Binder mutations against a Streptomyces SsgA family regulator

The target is an SsgA family sporulation/cell division regulator from Streptomyces.

Target sequence: MTQPFSSDAETTVTFELEVHVIVGGEPHVSLPAAFHYHCMDPYAVRLSIGSTSSGTVNWVFALSLLQEGLCRPVGEGDVLVSPRRASHGPVIRTVVRSRFGSAVLDMKAAAVAEFLDRTQELVPPGSEGTYVDIDHVADLLLAIGE

Starting minibinder sequence: MKSIEEVLGELKKILSTEGPPAGSIEYVEDENGNKVPAIVTPTGTRMYLDKKKDEIVIKYPAASYIDLRVKRR

Predicted structure:
């Protein structure tokens, strides 16, 4: 029921979901989370994990990681996103490794797919140039850089 | 058994999301370790130009990340 309540501004998508987190082993913890997407930053998504009462952790990553990871394993280095089957149905599993440890984040595949549908309604694939002029960005960076 | 606070604390260390000022120019390291100018976006990503490949590289703030490359048209 998140869709009717999260559809608000023509510039953003906010989509609430549950994330199952495994850090350093067992057992996993279910935490409230939300995806945040803004048309003016169409290549990125922010996942906030936790709540105002518990505090939140924010992770910003490529939207394409979810798009590709919904269909097939994707990633390089310390981040891998893949579709998997769990006891309660299909999930999208994200494995993050760093020198501080590793984490596994599981999200229902249907929730991720619904969020991605909402982002594509806001910014249809291929229309990102409506909000971000890559040629202008490149020109600016050339003028600044040496 | 870990508390929610402990789990969130560990996640913060692993994900390491840091928020620089949006809308500014910041020098970042490219894939070869060279300092290049980048535009900081509202979400905290950085866009820099790979001149050889004629691509915009989007660097994400998490310590474990995958850069996105957007070809110019």
């Amino acid at each position: 029921m998140t869709q009717p309540f999260s559809s608000d501004a023509e510039t953003t998508v906010t989509f609430e979901l549950e994330v199952h987190v495994i850090v350093g082993g067992e057992p996993h913890v279910s935490l409230p989370a939300a995806f945040h997407y803004h048309c003016m930053d169409p290549y990125a998504v922010r996942l906030s994990i936790g709540s105002t009462s518990s505090g939140t952790v924010n992770w910003v990553f490529a939207l394409s990681l979810l798009q590709e990871g919904l269909c097939r394993p994707v990633g390089e280095g310390d981040v891998l996103v893949s579709p998997r089957r769990a006891s309660h149905g299909p999930v999208i599993r994200t494995v993050v490794r760093s020198r501080f440890g590793s984490a596994v984040l599981d999200m229902k595949a249907a929730a991720v797919a619904e969020f991605l549908d909402r982002t594509q309604e806001l910014v249809p694939p291929g229309s990102e140039g409506t909000y971000v002029d890559i040629d202008h960005v490149a020109d600016l960076l050339l003028a600044i850089g040496e | 058994m870990k508390s929610i606070e402990e789990v969130l604390g560990e996640l913060k260390k692993i994900l390491s999301t840091e928020g620089p000022p949006a809308g500014s120019i910041e020098y970042v390291e490219d894939e070869n370790g060279n300092k290049v100018p980048a535009i900081v976006t509202p979400t905290g990503t950085r866009m820099y130009l790979d001149k050889k490949k004629d691509e915009i590289v989007i660097k994400y703030p998490a310590a474990s990340y995958i850069d996105l490359r957007v070809k110019r048209r």

All structures and all shifts in binding described here are computed predictions, and none has been checked by experiment.

Q: The starting design is the first baseline. Its strand residue I39 rests against the target's L140 and L141. What does the mutation I39Y do?

A: Predicted binding is about the same, so the baseline stays. The tyrosine only grazes target V137, L140 and L141, suggesting that its extra bulk finds little to hold.

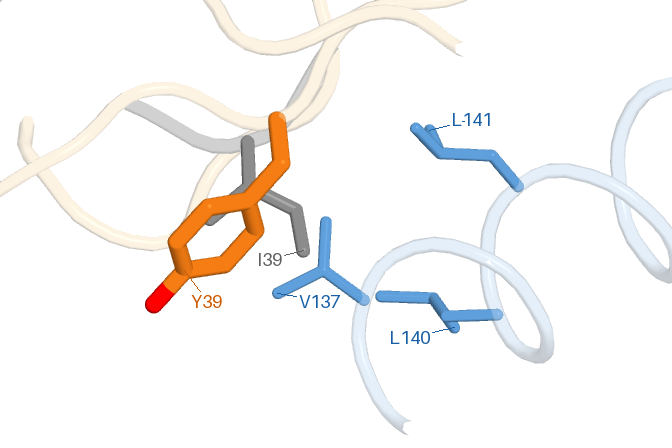
I39Y beside target V137, L140 and L141, with the old side chain gray, the new one orange and target residues blue. The close-ups each come from a single predicted structure, whose polar contacts are dashed; the discussion ignores those that don't recur across predictions.

Q: Binder L15, just past the helix, touches target V57, W59 and V96. How does L15Y fare?

A: The variant is expected to bind much like the baseline and is set aside. Y15 keeps W59 and V96 and makes a backbone hydrogen bond to W59, but loses V57. These changes may offset one another.

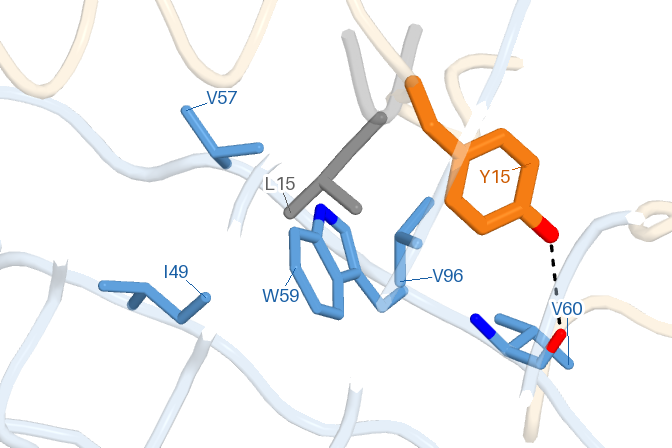
L15Y among target I49, V57, W59, V60 and V96.

Q: In a binder loop, T43 hydrogen bonds to target D41 through both backbone and side chain. What happens with T43V?

A: No real change in binding is predicted, and threonine stays. Valine gives up the side-chain bond, keeps the backbone one and touches target V60. The hydroxyl therefore seems dispensable.

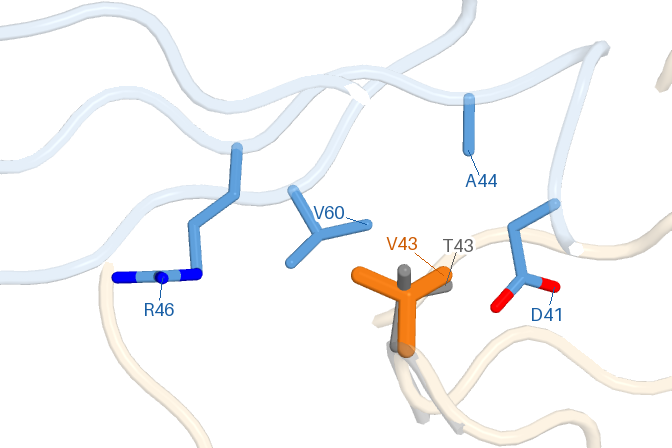
T43V with target D41, A44, R46 and V60.

Q: Binder strand residue T41 touches and hydrogen bonds to target D41, while loop residue I66 meets target E76. What comes of T41S with I66V?

A: The pair is expected to bind about as well as the baseline, and neither mutation is kept. Serine retains only the hydrogen bond, and V66 has no lasting contact. The lost packing apparently contributes little.

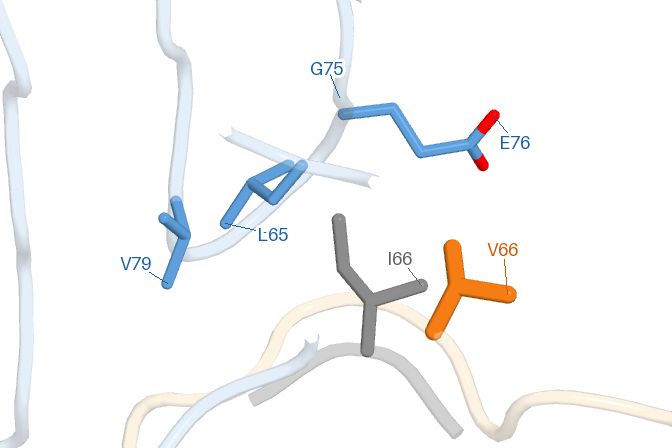
I66V near target L65, G75, E76 and V79.

Q: Binder loop residue T17 touches target N58 and hydrogen bonds to its backbone, and strand residue P37 lies against target I144 and G145. What about T17D with P37I?

A: Expected binding holds level, leaving the baseline in place. D17 makes no stable contact, and I37 keeps only I144. Threonine's bond to N58 does not look essential in this setting.

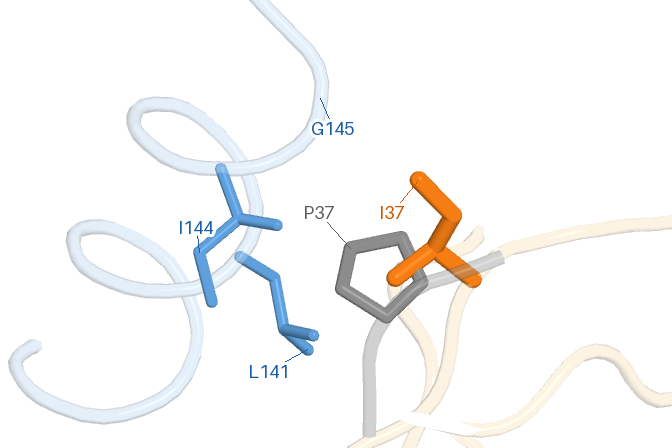
P37I beside target L141, I144 and G145.

Q: Binder helix residue E10 touches target V23, and L15 meets target V57, W59 and V96. How do E10D and L15Y do together?

A: The result is expected to be neither a stronger nor a weaker binder, and is not adopted. The shorter D10 hardly reaches V23. Y15 again touches W59 and bonds to it through the backbone, but loses V57 and V96.

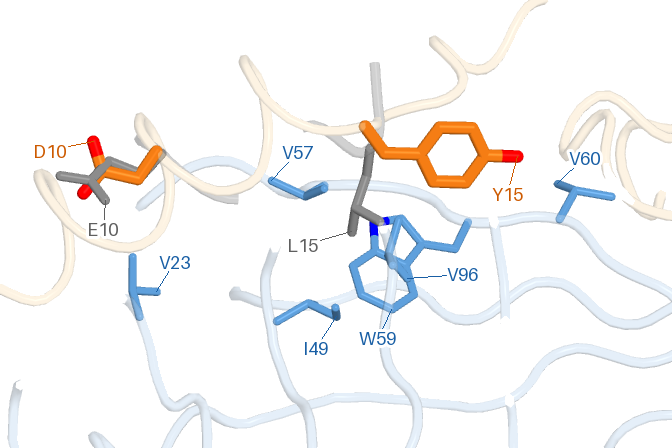
L15Y and E10D with target V23, V57, W59 and V96.

Q: With binder L15 still against target V57, W59 and V96, what does L15F do?

A: This variant is expected to be a stronger binder and becomes the baseline. F15 keeps leucine's partners and reaches target L105, while binder S16 gains a backbone-to-backbone hydrogen bond with target N58. The ring probably fills this hydrophobic pocket better than leucine. Tyrosine brings no such gain, perhaps because its hydroxyl is awkward to bury.

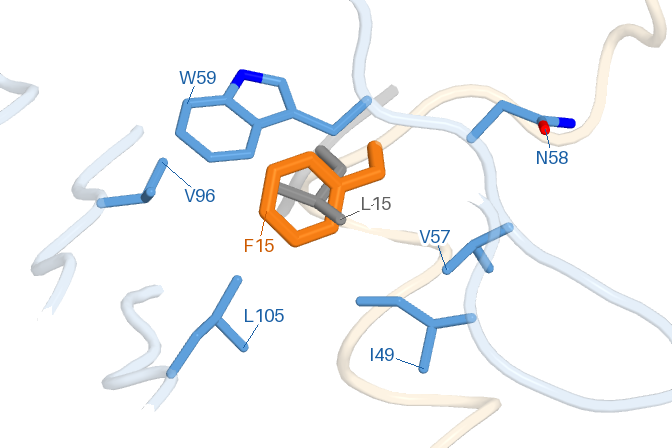
L15F among target V57, N58, W59, V96 and L105.

Q: In this baseline, binder T43 hydrogen bonds to target D41 and touches D41, A44, V45 and R46. What is the effect of T43L?

A: Stronger binding is predicted, and L43 is carried forward. Leucine loses the side-chain hydrogen bond but keeps the other contacts and extends to target H36, Y37 and H38. Binder P42 also settles against target M40 and D41. Longer reach is the likely benefit, which would explain why the short valine makes no difference.

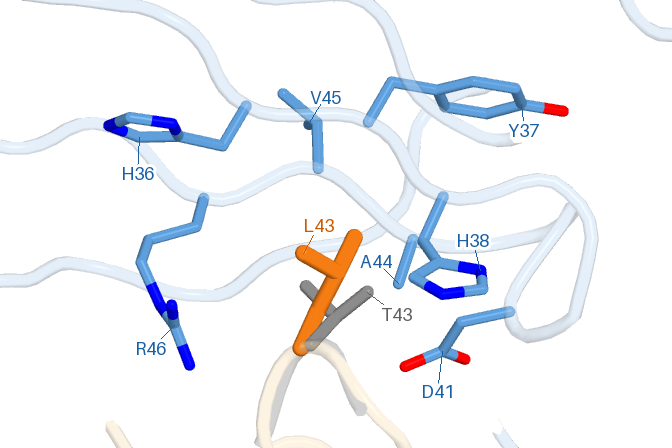
T43L with target H36, Y37, H38, D41 and R46.

Q: Binder T17 now touches target V57 and makes a backbone hydrogen bond to N58, while L43 spans target H36 to H38, D41 and A44 to R46. What follows from T17L with L43T?

A: The design is expected to be a far weaker binder, so both mutations are dropped. T43 loses H36 to H38, V45 and R46. L17 touches N58, but the backbone bonds from binder positions 16 and 17 to that residue disappear. Undoing the leucine at 43 probably explains part of the fall, though the trial cannot apportion it.

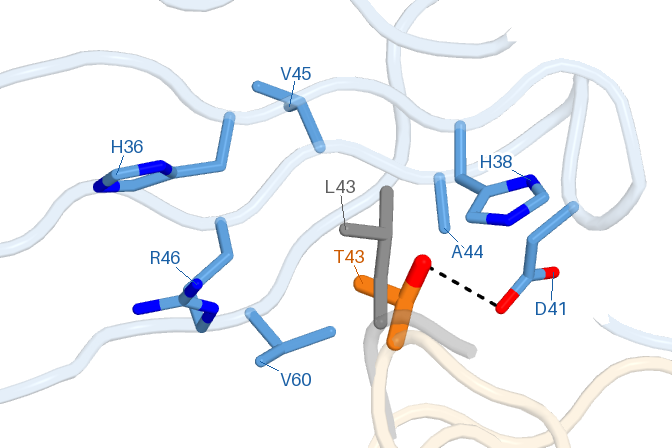
L43T with target H36, H38, D41, A44, R46 and V60.

Q: On the binder helix, E10 leans on target V23. Does E10I change anything?

A: Binding is predicted to stay about level, and E10 remains. Isoleucine touches the same valine and finds no further partner, so a more hydrophobic side chain seems to offer little here.

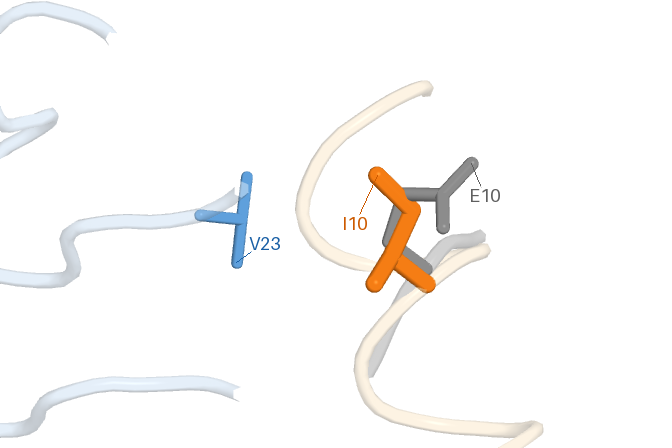
E10I next to target V23.

Q: Binder strand residue Y48 brushes target L141, and loop residue Y65 lies across target L65, V74, G75 and E76. How does Y48I with Y65N compare?

A: It is expected to be a comparable binder, and the baseline stands. I48 remains marginal, while N65 has no persistent contact. Binder I39 gains target L140 and L141, and binder F15 loses target L105. Neither tyrosine appears essential.

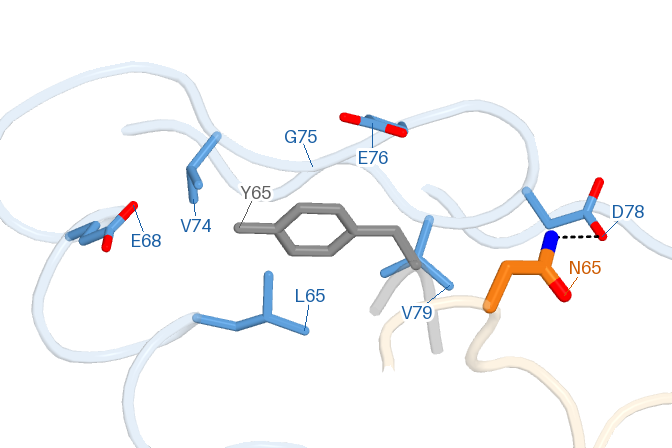
Y65N near target L65, V74, G75 and E76.

Q: Binder F15 sits among target V57, W59, V96 and L105, and L43 covers the patch around target H36, D41 and R46. What do F15D and L43N do?

A: A weaker binder is expected, and the pair is rejected. D15 keeps only V57, and N43 only D41. Placing a charge in a hydrophobic pocket is a plausible cost, but both sites lose contacts and neither mutation is tested alone.

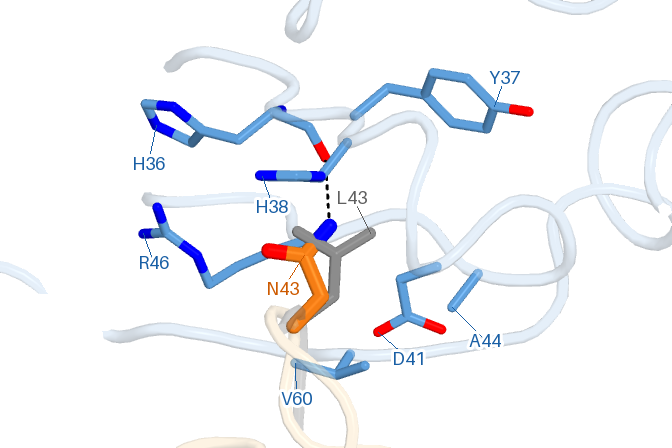
L43N with target H36, Y37, H38, D41 and R46.

Q: Near the binder's amino terminus, K2 touches target E26. What does reversing its charge with K2E do?

A: Predicted affinity is essentially unchanged, so lysine stays. E2 leaves E26 and only skims target P27 and V29. This end of the chain probably adds little to the interface.

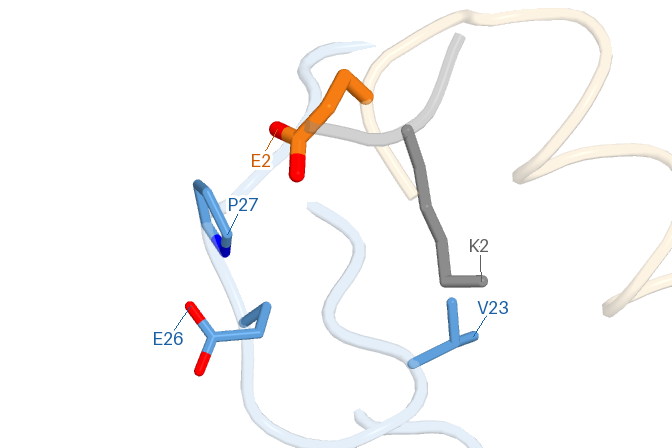
K2E near target V23, E26 and P27.

Q: Binder L43 contacts target H36 to H38, D41 and A44 to R46, and strand residue M47 touches target V137. How does L43F with M47Y turn out?

A: The variant is expected to roughly match the baseline in binding and is not carried forward. F43 covers much the same patch, trading A44 for target V60, and Y47 adds target V132. Both sites seem to have room for a ring, without a net benefit from the pair.

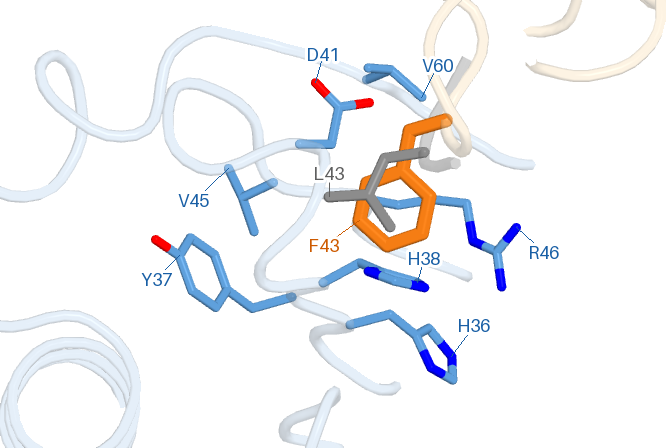
L43F among target H36, Y37, H38, D41, R46 and V60.

Q: Binder loop residues G19 and I66 have no stable target contact in this baseline. What happens with G19I and I66K?

A: Together they are expected to give a stronger binder, which becomes the baseline. I19 lies against target R46 and N58, while K66 finds no steady partner. Isoleucine may help by covering surface that glycine cannot reach, since even arginine has a nonpolar stretch. The trial does not separate that effect from the lysine's.

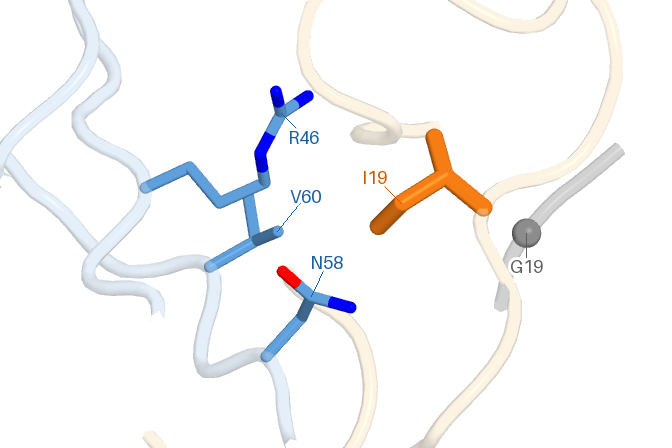
G19I beside target R46, N58 and V60.

Q: Binder helix residue K12 touches target V57. What does K12L bring?

A: No appreciable shift in binding is expected, and K12 is retained. Leucine meets the same V57, so the hydrocarbon part of lysine may already do this job.

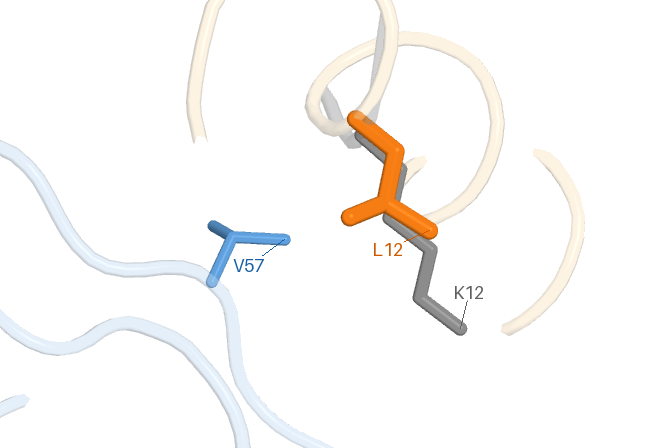
K12L next to target V57.

Q: Binder helix residue K13 rests on target F100, and strand residue T45 lightly contacts target D41, A44 and V60. What about K13I with T45S?

A: This design is expected to be a similar binder, and the baseline is unchanged. I13 stays on F100, S45 hydrogen bonds to D41, and binder L43 gains a backbone bond to target R46. The added contacts do not explain the level result.

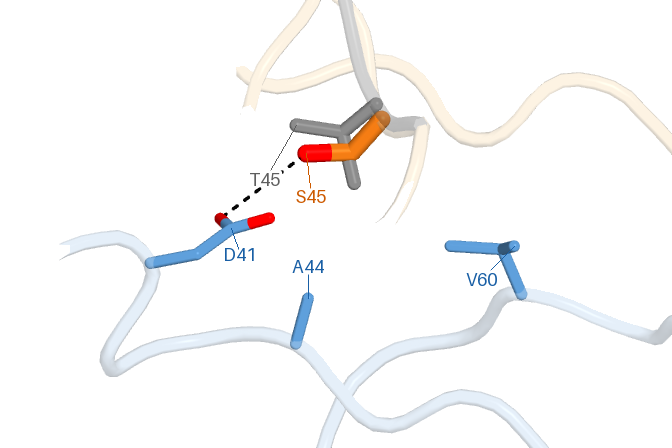
T45S with target D41, A44 and V60.

Q: Binder Y65 now touches target L65, G75 and E76, and strand residue V70 meets target Y43 and I134. How do Y65S and V70L fare?

A: The variant is expected to be a stronger binder, and both mutations join the baseline. S65 touches target A62 and hydrogen bonds to its backbone, while binder S64 bonds to the backbone of target V60. L70 keeps valine's partners, and binder R72 loses its salt bridge to target D139. Serine may let the loop sit closer, and leucine may fill its site better, but neither can be credited alone.

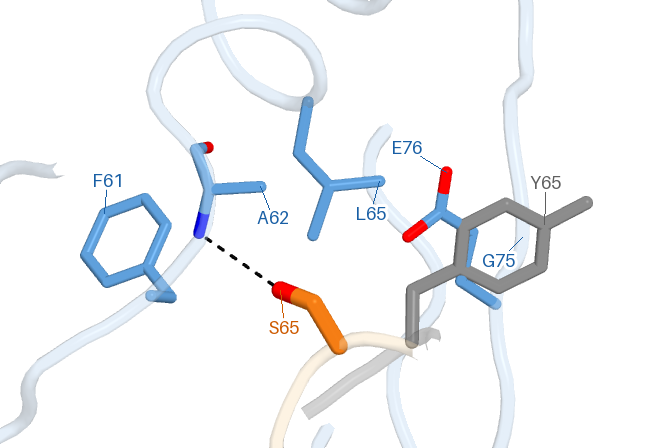
Y65S near target F61, A62, L65, G75 and E76.

Q: Binder L43 still covers the patch around target H36, D41 and R46, and S65 bonds to the backbone of target A62. What results from L43N with S65D?

A: Binding is predicted to be about equal, so the baseline stays. N43 touches and hydrogen bonds to H36 and R46, and keeps the backbone bond to D41. D65 touches target L65 and sits near the like charge of target E76, which forms a salt bridge with binder K66. Polar bonds may stand in for leucine's packing here, whereas in the F15D pairing asparagine holds only D41.

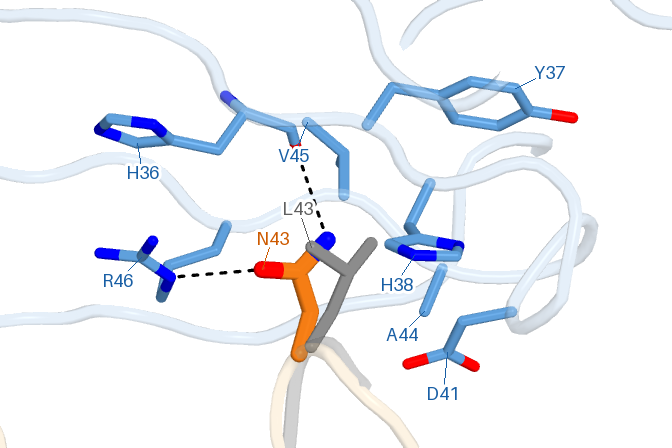
L43N among target H36, H38, D41, V45 and R46.

The best design overall carries L15F, G19I, T43L, Y65S, I66K and V70L. It is expected to be a far stronger binder than the starting design, and its interface is modelled with confidence.

Final sequence: MKSIEEVLGELKKIFSTEIPPAGSIEYVEDENGNKVPAIVTPLGTRMYLDKKKDEIVIKYPAASSKDLRLKRR

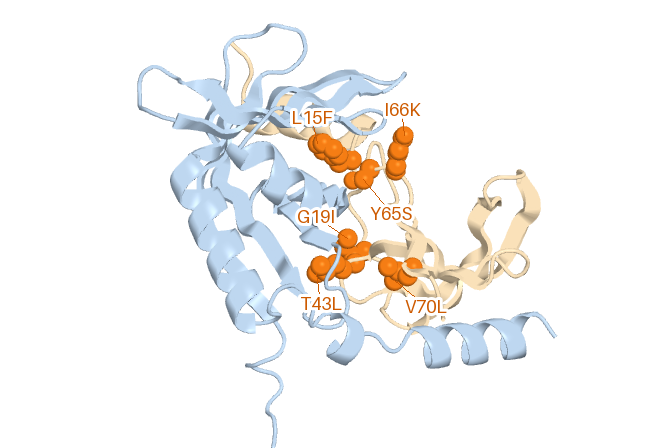
The whole final complex, with the target pale blue, the binder pale orange and side chains that differ from the start as orange spheres.

The predictions favor a binder that covers several largely hydrophobic patches on this target. The clearest preferences, each isolated by a single mutation, are phenylalanine at binder position 15, against target V57, W59 and V96, and leucine at 43, reaching target H36 to H38. Phenylalanine or asparagine at 43 can also serve in pairings where they still reach H36 and R46. Isoleucine at 19 with lysine at 66, and serine at 65 with leucine at 70, are favored as pairs.

Other contacts look important in the models but are never varied. Binder L8, L11 and I14 form a nonpolar helix face, L49 and I56 meet the target helix around A138, and I58, Y60 and L68 gather around target Y43.

The predictions disfavor returning to a short threonine at binder position 43, notably alongside T17L, and combining aspartate at 15 with asparagine at 43. They show no advantage for tyrosine at 15 or 39, or for the more hydrophobic side chains tried at 10, 12 and 13.